# Changing a nanobody against a BrnT family toxin

The surface covered by this nanobody lay mostly near the N-terminus of a BrnT family toxin from the Terrabacteria group, where two helical stretches and their connecting loop mixed acidic and nonpolar side chains. All structures and binding outcomes here were computed, and none was measured.

Target sequence: MEFEWDPAKDALNIEKHGIAFEDAEDVFADPERLAEDSTKPEFGEERRRAIGRLGPNVVTVVFTDRNGRRRIISARRADKHERARYDERSETPT

Starting nanobody: DVQLVESGGGLVQPGGSLRLSCAASESISNIKVVAWYRQGPGEQRELVAVIYRGGSTWYADSVKGRFTISRDNAKNMVYLLMSNLRPEDTAVYYCNRGLNGPWGQGTQVTVSS

Here is the predicted structure of the unmutated complex.
């Protein structure tokens, strides 16, 4: 998977959330990640959310896929609801 | 966890140069992004420069053209070369892998005549 992003948005995300988009790529390597559809069809691009591990943290990444590349739009620590959903799935997946 | 240790700070005259070092406790090839921050007296910590695994960089407007971030994966080092230093560059400088901590002790840079 090839990743891309706007460098100015990445710098803002580092300042605001302490997370670089290049590091956020690790969320997509988490086999227990949650995927959520954030699509707004009127824009012609599918937006999605992934909730997964970045080191010791659970992180939410907003992204879109086009032309075989994944564009990272934002990354932040998962909120309490997202973290709880992630923890529930990874504990008892029957 | 990778530990990052800052060094190379000191007292320098305006217009001078200084190279800061950021030593990693394990192979830096496992670290995609390293950033330098600084915190002046009574100020918030601010982002100064970023280097990515592939060597691309980003700089805050206040330091563009004067500071150069680089990495040496063989030595597990990230550097910040500071040129044409000004009194307003006086701060404690920190390197971090961009996860908001833990922060090291930093290295003091003082630009004074």
């Amino acid at each position: 998977m090839e990743f891309e992003w706007d460098p100015a948005k990445d710098a803002l995300n580092i300042e605001k959330h302490g997370i670089a988009f290049e590091d956020a790529e690790d969320v997509f390597a988490d086999p227990e990640r949650l995927a959520e559809d954030s699509t707004k069809p009127e824009f012609g691009e599918e937006r999605r959310r992934a909730i997964g591990r970045l080191g010791p943290n659970v992180v939410t990444v907003v992204f879109t896929d086009r032309n075989g590349r994944r564009r990272i739009i934002s990354a932040r620590r998962a909120d309490k609801h997202e973290r709880a959903r992630y923890d529930e799935r990874s504990e008892t997946p029957t | 966890d990778v530990q990052l240790v800052e060094s190379g700070g000191g007292l320098v005259q305006p217009g001078g140069s200084l190279r800061l070092s950021c030593a990693a406790s394990e192979s830096i090839s496992n670290i995609k992004v390293v950033a330098w921050y600084r915190q002046g007296p009574g100020e918030q910590r601010e982002l100064v420069a970023v280097i990515y695994r592939g060597g691309s960089t980003w700089y805050a407007d206040s330091v563009k053209g004067r500071f150069t971030i680089s990495r040496d994966n063989a030595k597990n080092m990230v550097y910040l070369l500071m040129s044409n230093l000004r009194p307003e560059d006086t701060a404690v400088y920190y390197c971090n892998r961009g996860l908001n901590g833990p922060w090291g002790q930093g290295t003091q840079v003082t630009v004074s005549s």

Numbering is sequential along each chain, without an antibody scheme. Every change was made in the binder, and each mutant was compared with the reference, the best design up to that point.

## p.Arg53Tyr and p.Asn100Leu

The predicted affinity of this mutant was a large improvement over the starting design. In CDR2, Tyr53 kept the backbone hydrogen bond that arginine had made to target Glu22. In CDR3, Asn100 had lacked a steady partner, whereas Leu100 rested against target Asp23 and Leu54, plausibly burying nonpolar surface. Binder Leu47 also gained packing with target Ala11, and binder Leu99 with target Asn57. Neither change could be credited alone, and the pair became the reference.

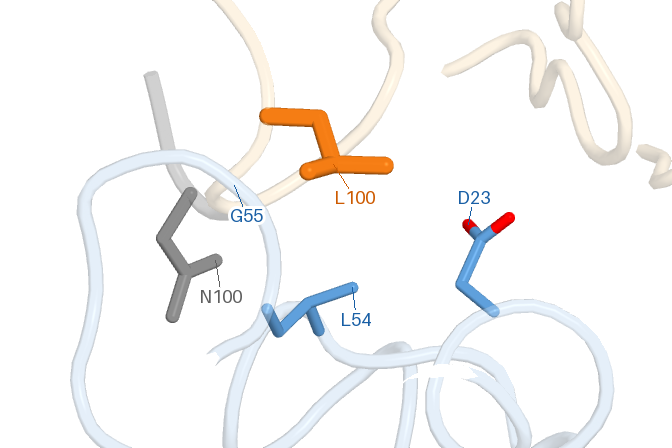
The p.Asn100Leu change near target Asp23, Leu54 and Gly55, with the old side chain gray, the new one orange and target residues blue. Here and below, any dashes link polar atoms that lie close in one sampled model; some don't hold up in repeat predictions, and the text doesn't count them.

## p.Tyr53Ser

Incorporating p.Tyr53Ser was predicted to boost affinity. Serine preserved the backbone bond to target Glu22 and added a side-chain hydrogen bond to it. A short polar group may have suited this carboxylate better than a bulky ring did. The change was carried forward.

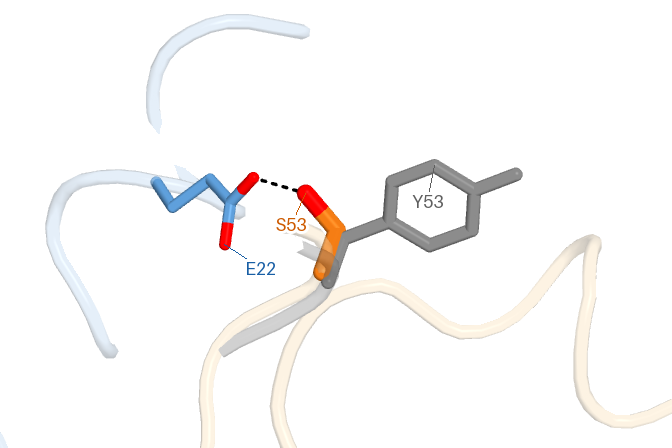
The p.Tyr53Ser change beside target Glu22.

## p.Lys32Gln and p.Leu99Asp

In silico, this pair lowered affinity sharply, and the mutant could not be placed reliably. Lys32, in CDR1, had formed salt bridges with target Glu25 and Asp26, which neutral glutamine cannot do. Leu99, in CDR3, had nestled against target Ile19, Asn57 and Arg77. Either loss could have been responsible, and both changes were dropped.

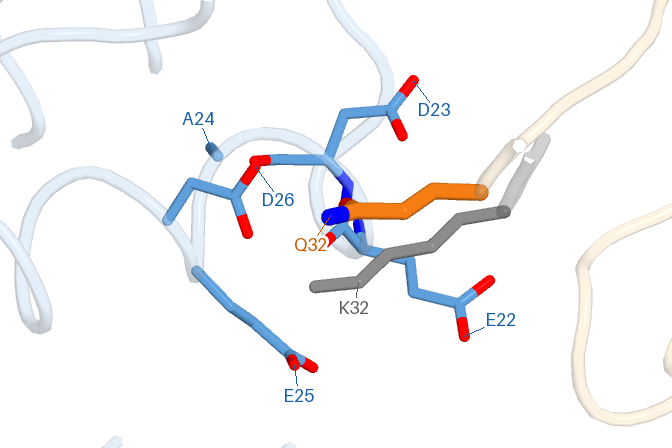
The p.Lys32Gln change overlaid on the reference pose, near target Glu22, Asp23, Glu25 and Asp26.

## p.Leu99Gly and p.Gly101Ala

Predicted affinity was severely compromised for this mutant, so the reference stood. Gly99 only grazed target Gly18, losing leucine's packing and its backbone hydrogen bonds to target Gly18 and Asn57. Position 101 had no lasting contact before or after. The missing leucine was the likelier cause, although the changes were not separated.

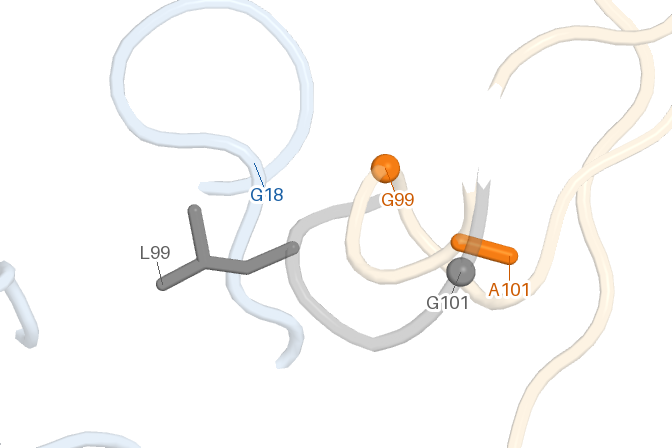
The p.Leu99Gly and p.Gly101Ala changes with target Gly18.

## p.Tyr52Phe

With p.Tyr52Phe, the modelled binder held the target far less firmly, and its pose was uncertain. Tyr52, in CDR2, had lain against target Asp10 and Glu22 while hydrogen bonding to Asp10. Phenylalanine lacks only the hydroxyl, suggesting that this group mattered among the acids. Tyrosine stayed.

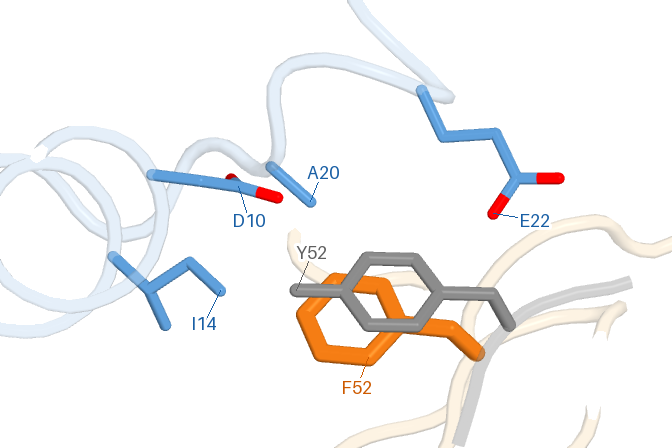
The p.Tyr52Phe change near target Asp10, Ile14, Ala20 and Glu22.

## p.Leu99Arg

The prediction for p.Leu99Arg was a steep decline from the reference. Arginine leaned on target Gly18 but lost the backbone bonds and the packing with target Ile19, Asn57 and Arg77. A long, charged chain probably fitted leucine's niche poorly, and it was rejected.

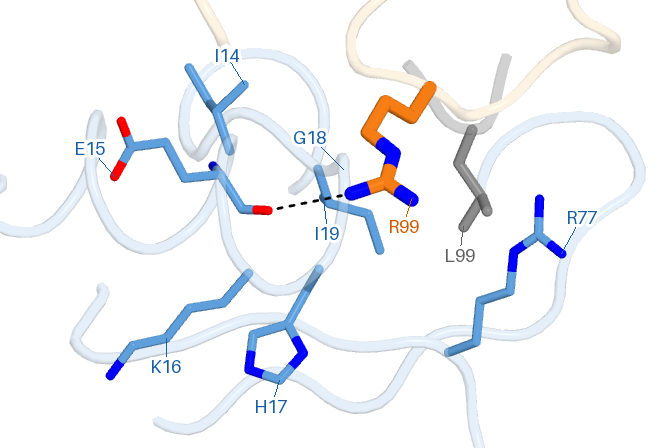
The p.Leu99Arg change near target Gly18, Ile19 and Arg77.

## p.Leu99Thr

Introducing p.Leu99Thr was expected to reduce affinity greatly. Threonine retained the backbone bond to target Gly18, but its packing shifted to target Asp23 and Leu54, while binder Leu100 traded Asp23 for Arg77. The shorter side chain apparently could not fill leucine's place, so Leu99 remained.

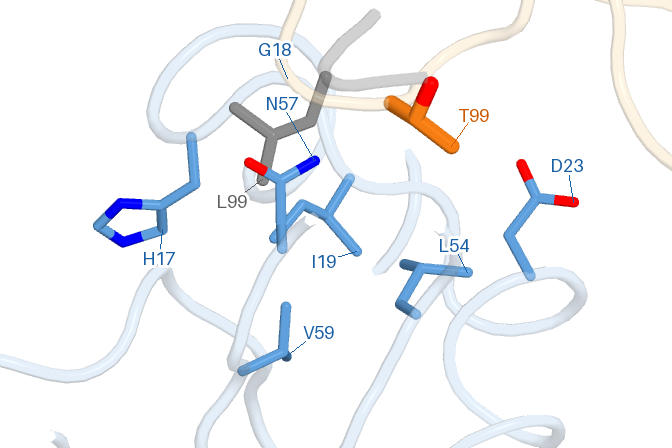
The p.Leu99Thr change near target Gly18, Ile19, Asp23, Leu54 and Asn57.

## p.Leu100Ile

In silico, p.Leu100Ile lowered affinity for the target and was set aside. Isoleucine touched target Asp23 and Leu54 just as leucine had, so the contacts did not explain the decline. Branching closer to the backbone may have altered the fit.

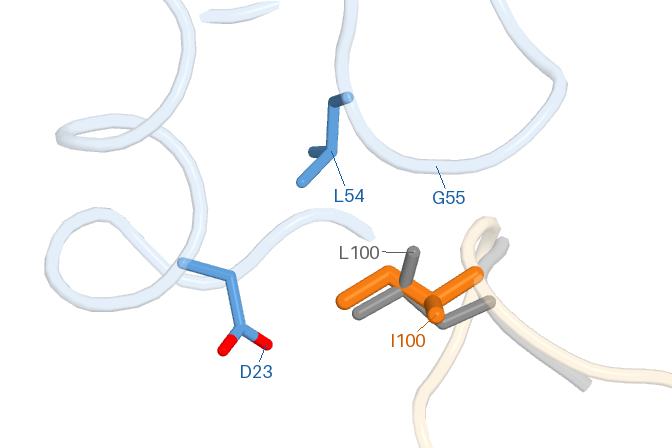
The p.Leu100Ile change near target Asp23, Leu54 and Gly55.

## p.Val50Tyr

Computed affinity was badly compromised by p.Val50Tyr, and no dependable pose emerged. Val50, in CDR2, had made a nonpolar contact with target Ile14. Tyrosine may have brought a hydroxyl into a space with no suitable partner for it. The reference kept valine.

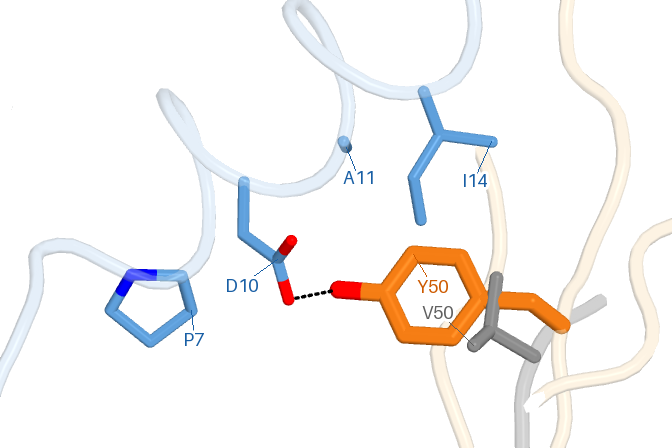
The p.Val50Tyr change near target Pro7, Asp10, Ala11 and Ile14.

## p.Val50Phe

With p.Val50Phe, the binder was predicted to hold the target more firmly. The ring extended valine's contact with target Ile14 along the helix to Asp10 and Ala11. Binder Tyr52 gained packing and a hydrogen bond with target Trp5, and binder Trp58 reached target Pro7, although binder Val33 lost target Asp23. Since a ring fitted here, tyrosine's hydroxyl had probably been the obstacle. This mutant became the reference.

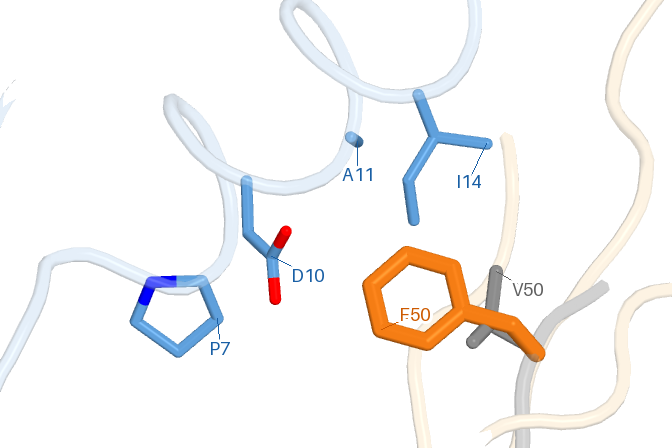
The p.Val50Phe change near target Pro7, Asp10, Ala11 and Ile14.

## p.Ser53Pro and p.Gly54Ser

This CDR2 pair brought a large predicted decline from the reference, with an unreliable pose, and was discarded. Ser53 had bonded to target Glu22 through backbone and side chain, while Gly54 had only brushed it. Proline has no backbone NH to donate, and replacing glycine can strain a turn, so either change might have contributed.

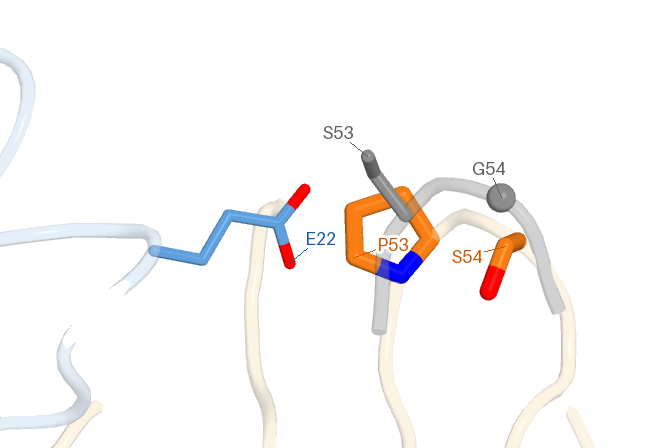
The p.Ser53Pro and p.Gly54Ser changes beside target Glu22.

## p.Lys32Asn and p.Val33Tyr

Incorporating these CDR1 changes was predicted to reduce affinity substantially. Asn32 kept lysine's hydrogen bond to the target Glu22 backbone and added one to Asp23, but the salt bridges to Glu25 and Asp26 disappeared. Tyr33 spread beyond valine's partner, target Ala20, to Ile14, Glu22 and Asp23. Meanwhile, binder Phe50 lost target Asp10 and binder Trp58 lost target Pro7. Lost charge, added bulk or both may have outweighed the new contacts, and neither change was kept.

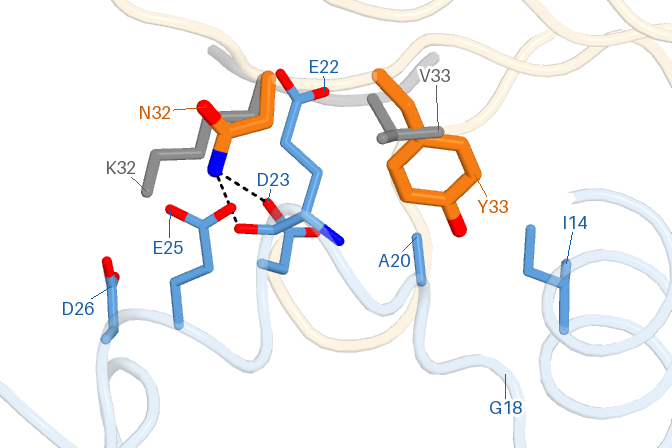
The p.Lys32Asn and p.Val33Tyr changes near target Ile14, Ala20, Glu22, Asp23, Glu25 and Asp26.

## p.Ser53Arg

In silico, p.Ser53Arg left affinity about the same, so serine stayed. The backbone bond to target Glu22 persisted, while the side-chain bond went, as did binder Trp58's contact with target Pro7. Arginine's charge may have compensated near this acidic surface, though no salt bridge appeared.

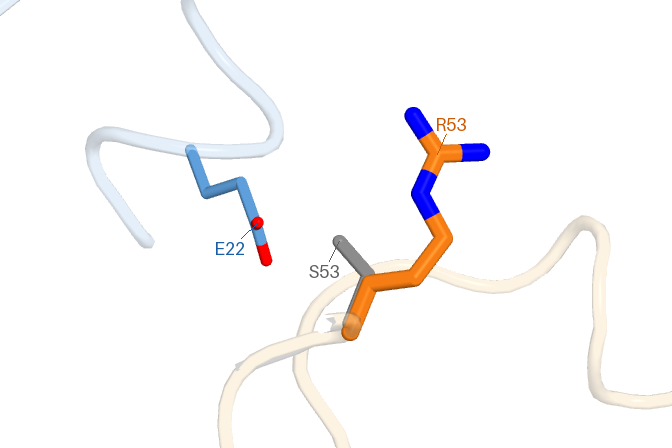
The p.Ser53Arg change beside target Glu22.

## p.Ser53Gly and p.Leu100Tyr

Expected affinity was compromised in this mutant, and the reference was retained. Gly53 kept only the backbone bond to target Glu22. Tyr100 preserved leucine's packing with target Asp23 and Leu54 and added a hydrogen bond to Asp26. That bond was apparently not enough, but the decline could not be assigned to either change.

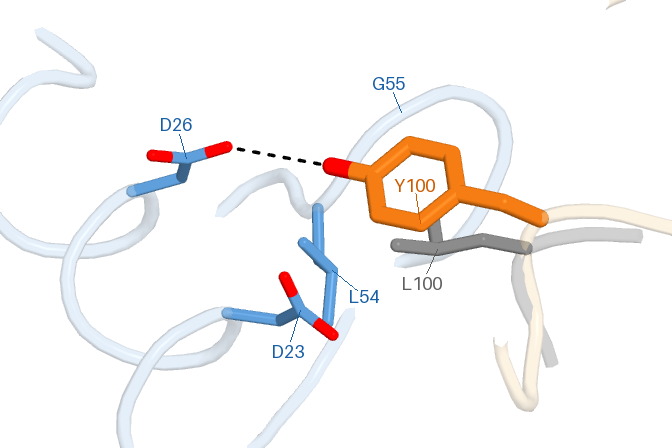
The p.Leu100Tyr change near target Asp23, Asp26, Leu54 and Gly55.

## p.Tyr52Glu

With p.Tyr52Glu, the modelled binder held the target less firmly. Tyrosine's hydrogen bonds and packing with target Trp5 and Asp10 vanished, and the new carboxylate sat near target Asp10 and Glu22, where it was probably repelled. Binder Val33 regained target Asp23, while binder Trp58 lost target Pro7. The change was not adopted.

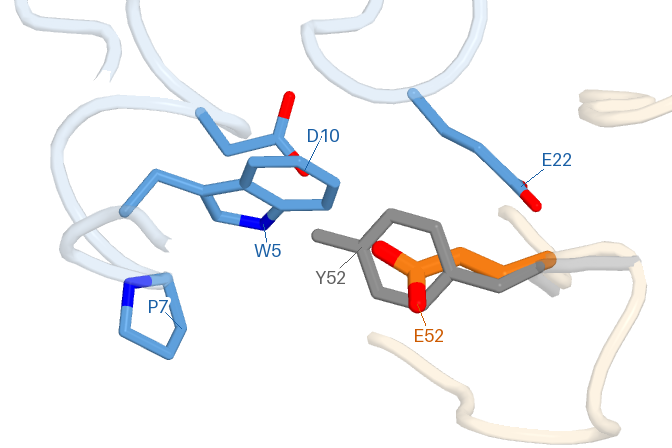
The p.Tyr52Glu change near target Trp5, Pro7, Asp10 and Glu22.

## p.Tyr52Trp

Predicted affinity fell far below the reference with p.Tyr52Trp, and the pose was doubtful. The larger indole presumably could not reproduce tyrosine's fit or its hydrogen bonds to target Trp5 and Asp10. Tyr52 was kept.

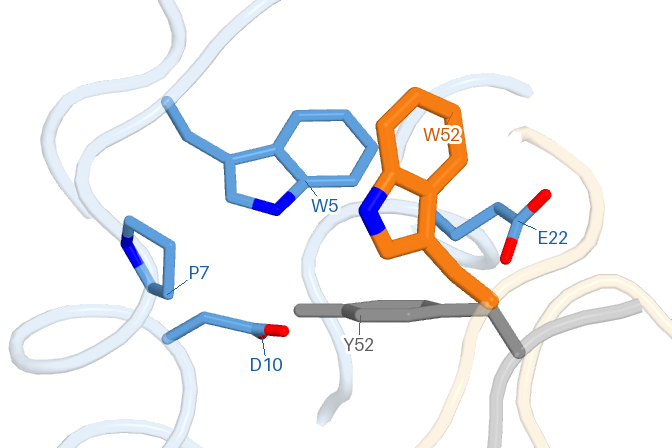
The p.Tyr52Trp change near target Trp5, Pro7, Asp10 and Glu22.

## What the target wanted from a binder

The best design overall combined p.Val50Phe, p.Arg53Ser and p.Asn100Leu. It was predicted to bind far better than the starting nanobody, through a confidently modelled interface.

Final nanobody: DVQLVESGGGLVQPGGSLRLSCAASESISNIKVVAWYRQGPGEQRELVAFIYSGGSTWYADSVKGRFTISRDNAKNMVYLLMSNLRPEDTAVYYCNRGLLGPWGQGTQVTVSS

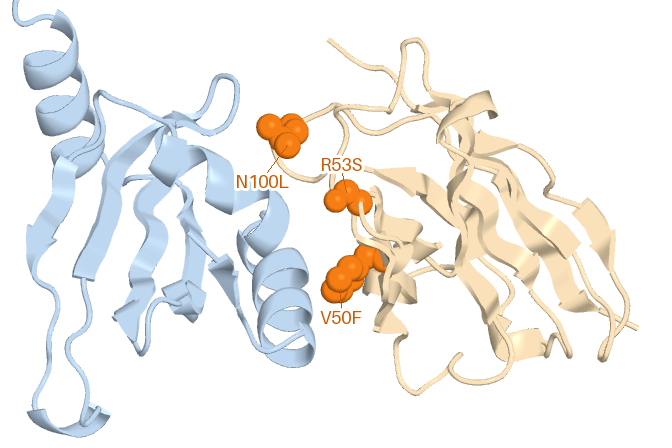
The final complex, with the target pale blue, the binder pale orange and side chains that differ from the start as orange spheres.

The predictions favored nonpolar cover for the target helix bearing Ala11 and Ile14, supplied by binder Leu47, Phe50 and Trp58. They favored tyrosine at binder position 52, bonding to target Trp5 and Asp10, and serine or arginine at 53, with the backbone free to bond to target Glu22. In CDR3, leucine was preferred both at 99, against target Ile19, Asn57 and Arg77, and at 100, against target Asp23 and Leu54. Positively charged binder Lys32 appeared to suit target Glu25 and Asp26, although it was only replaced in paired changes.

The predictions argued against a ring hydroxyl at binder position 50, against phenylalanine, tryptophan or an acid at 52, against small or charged residues at 99, and against isoleucine at 100.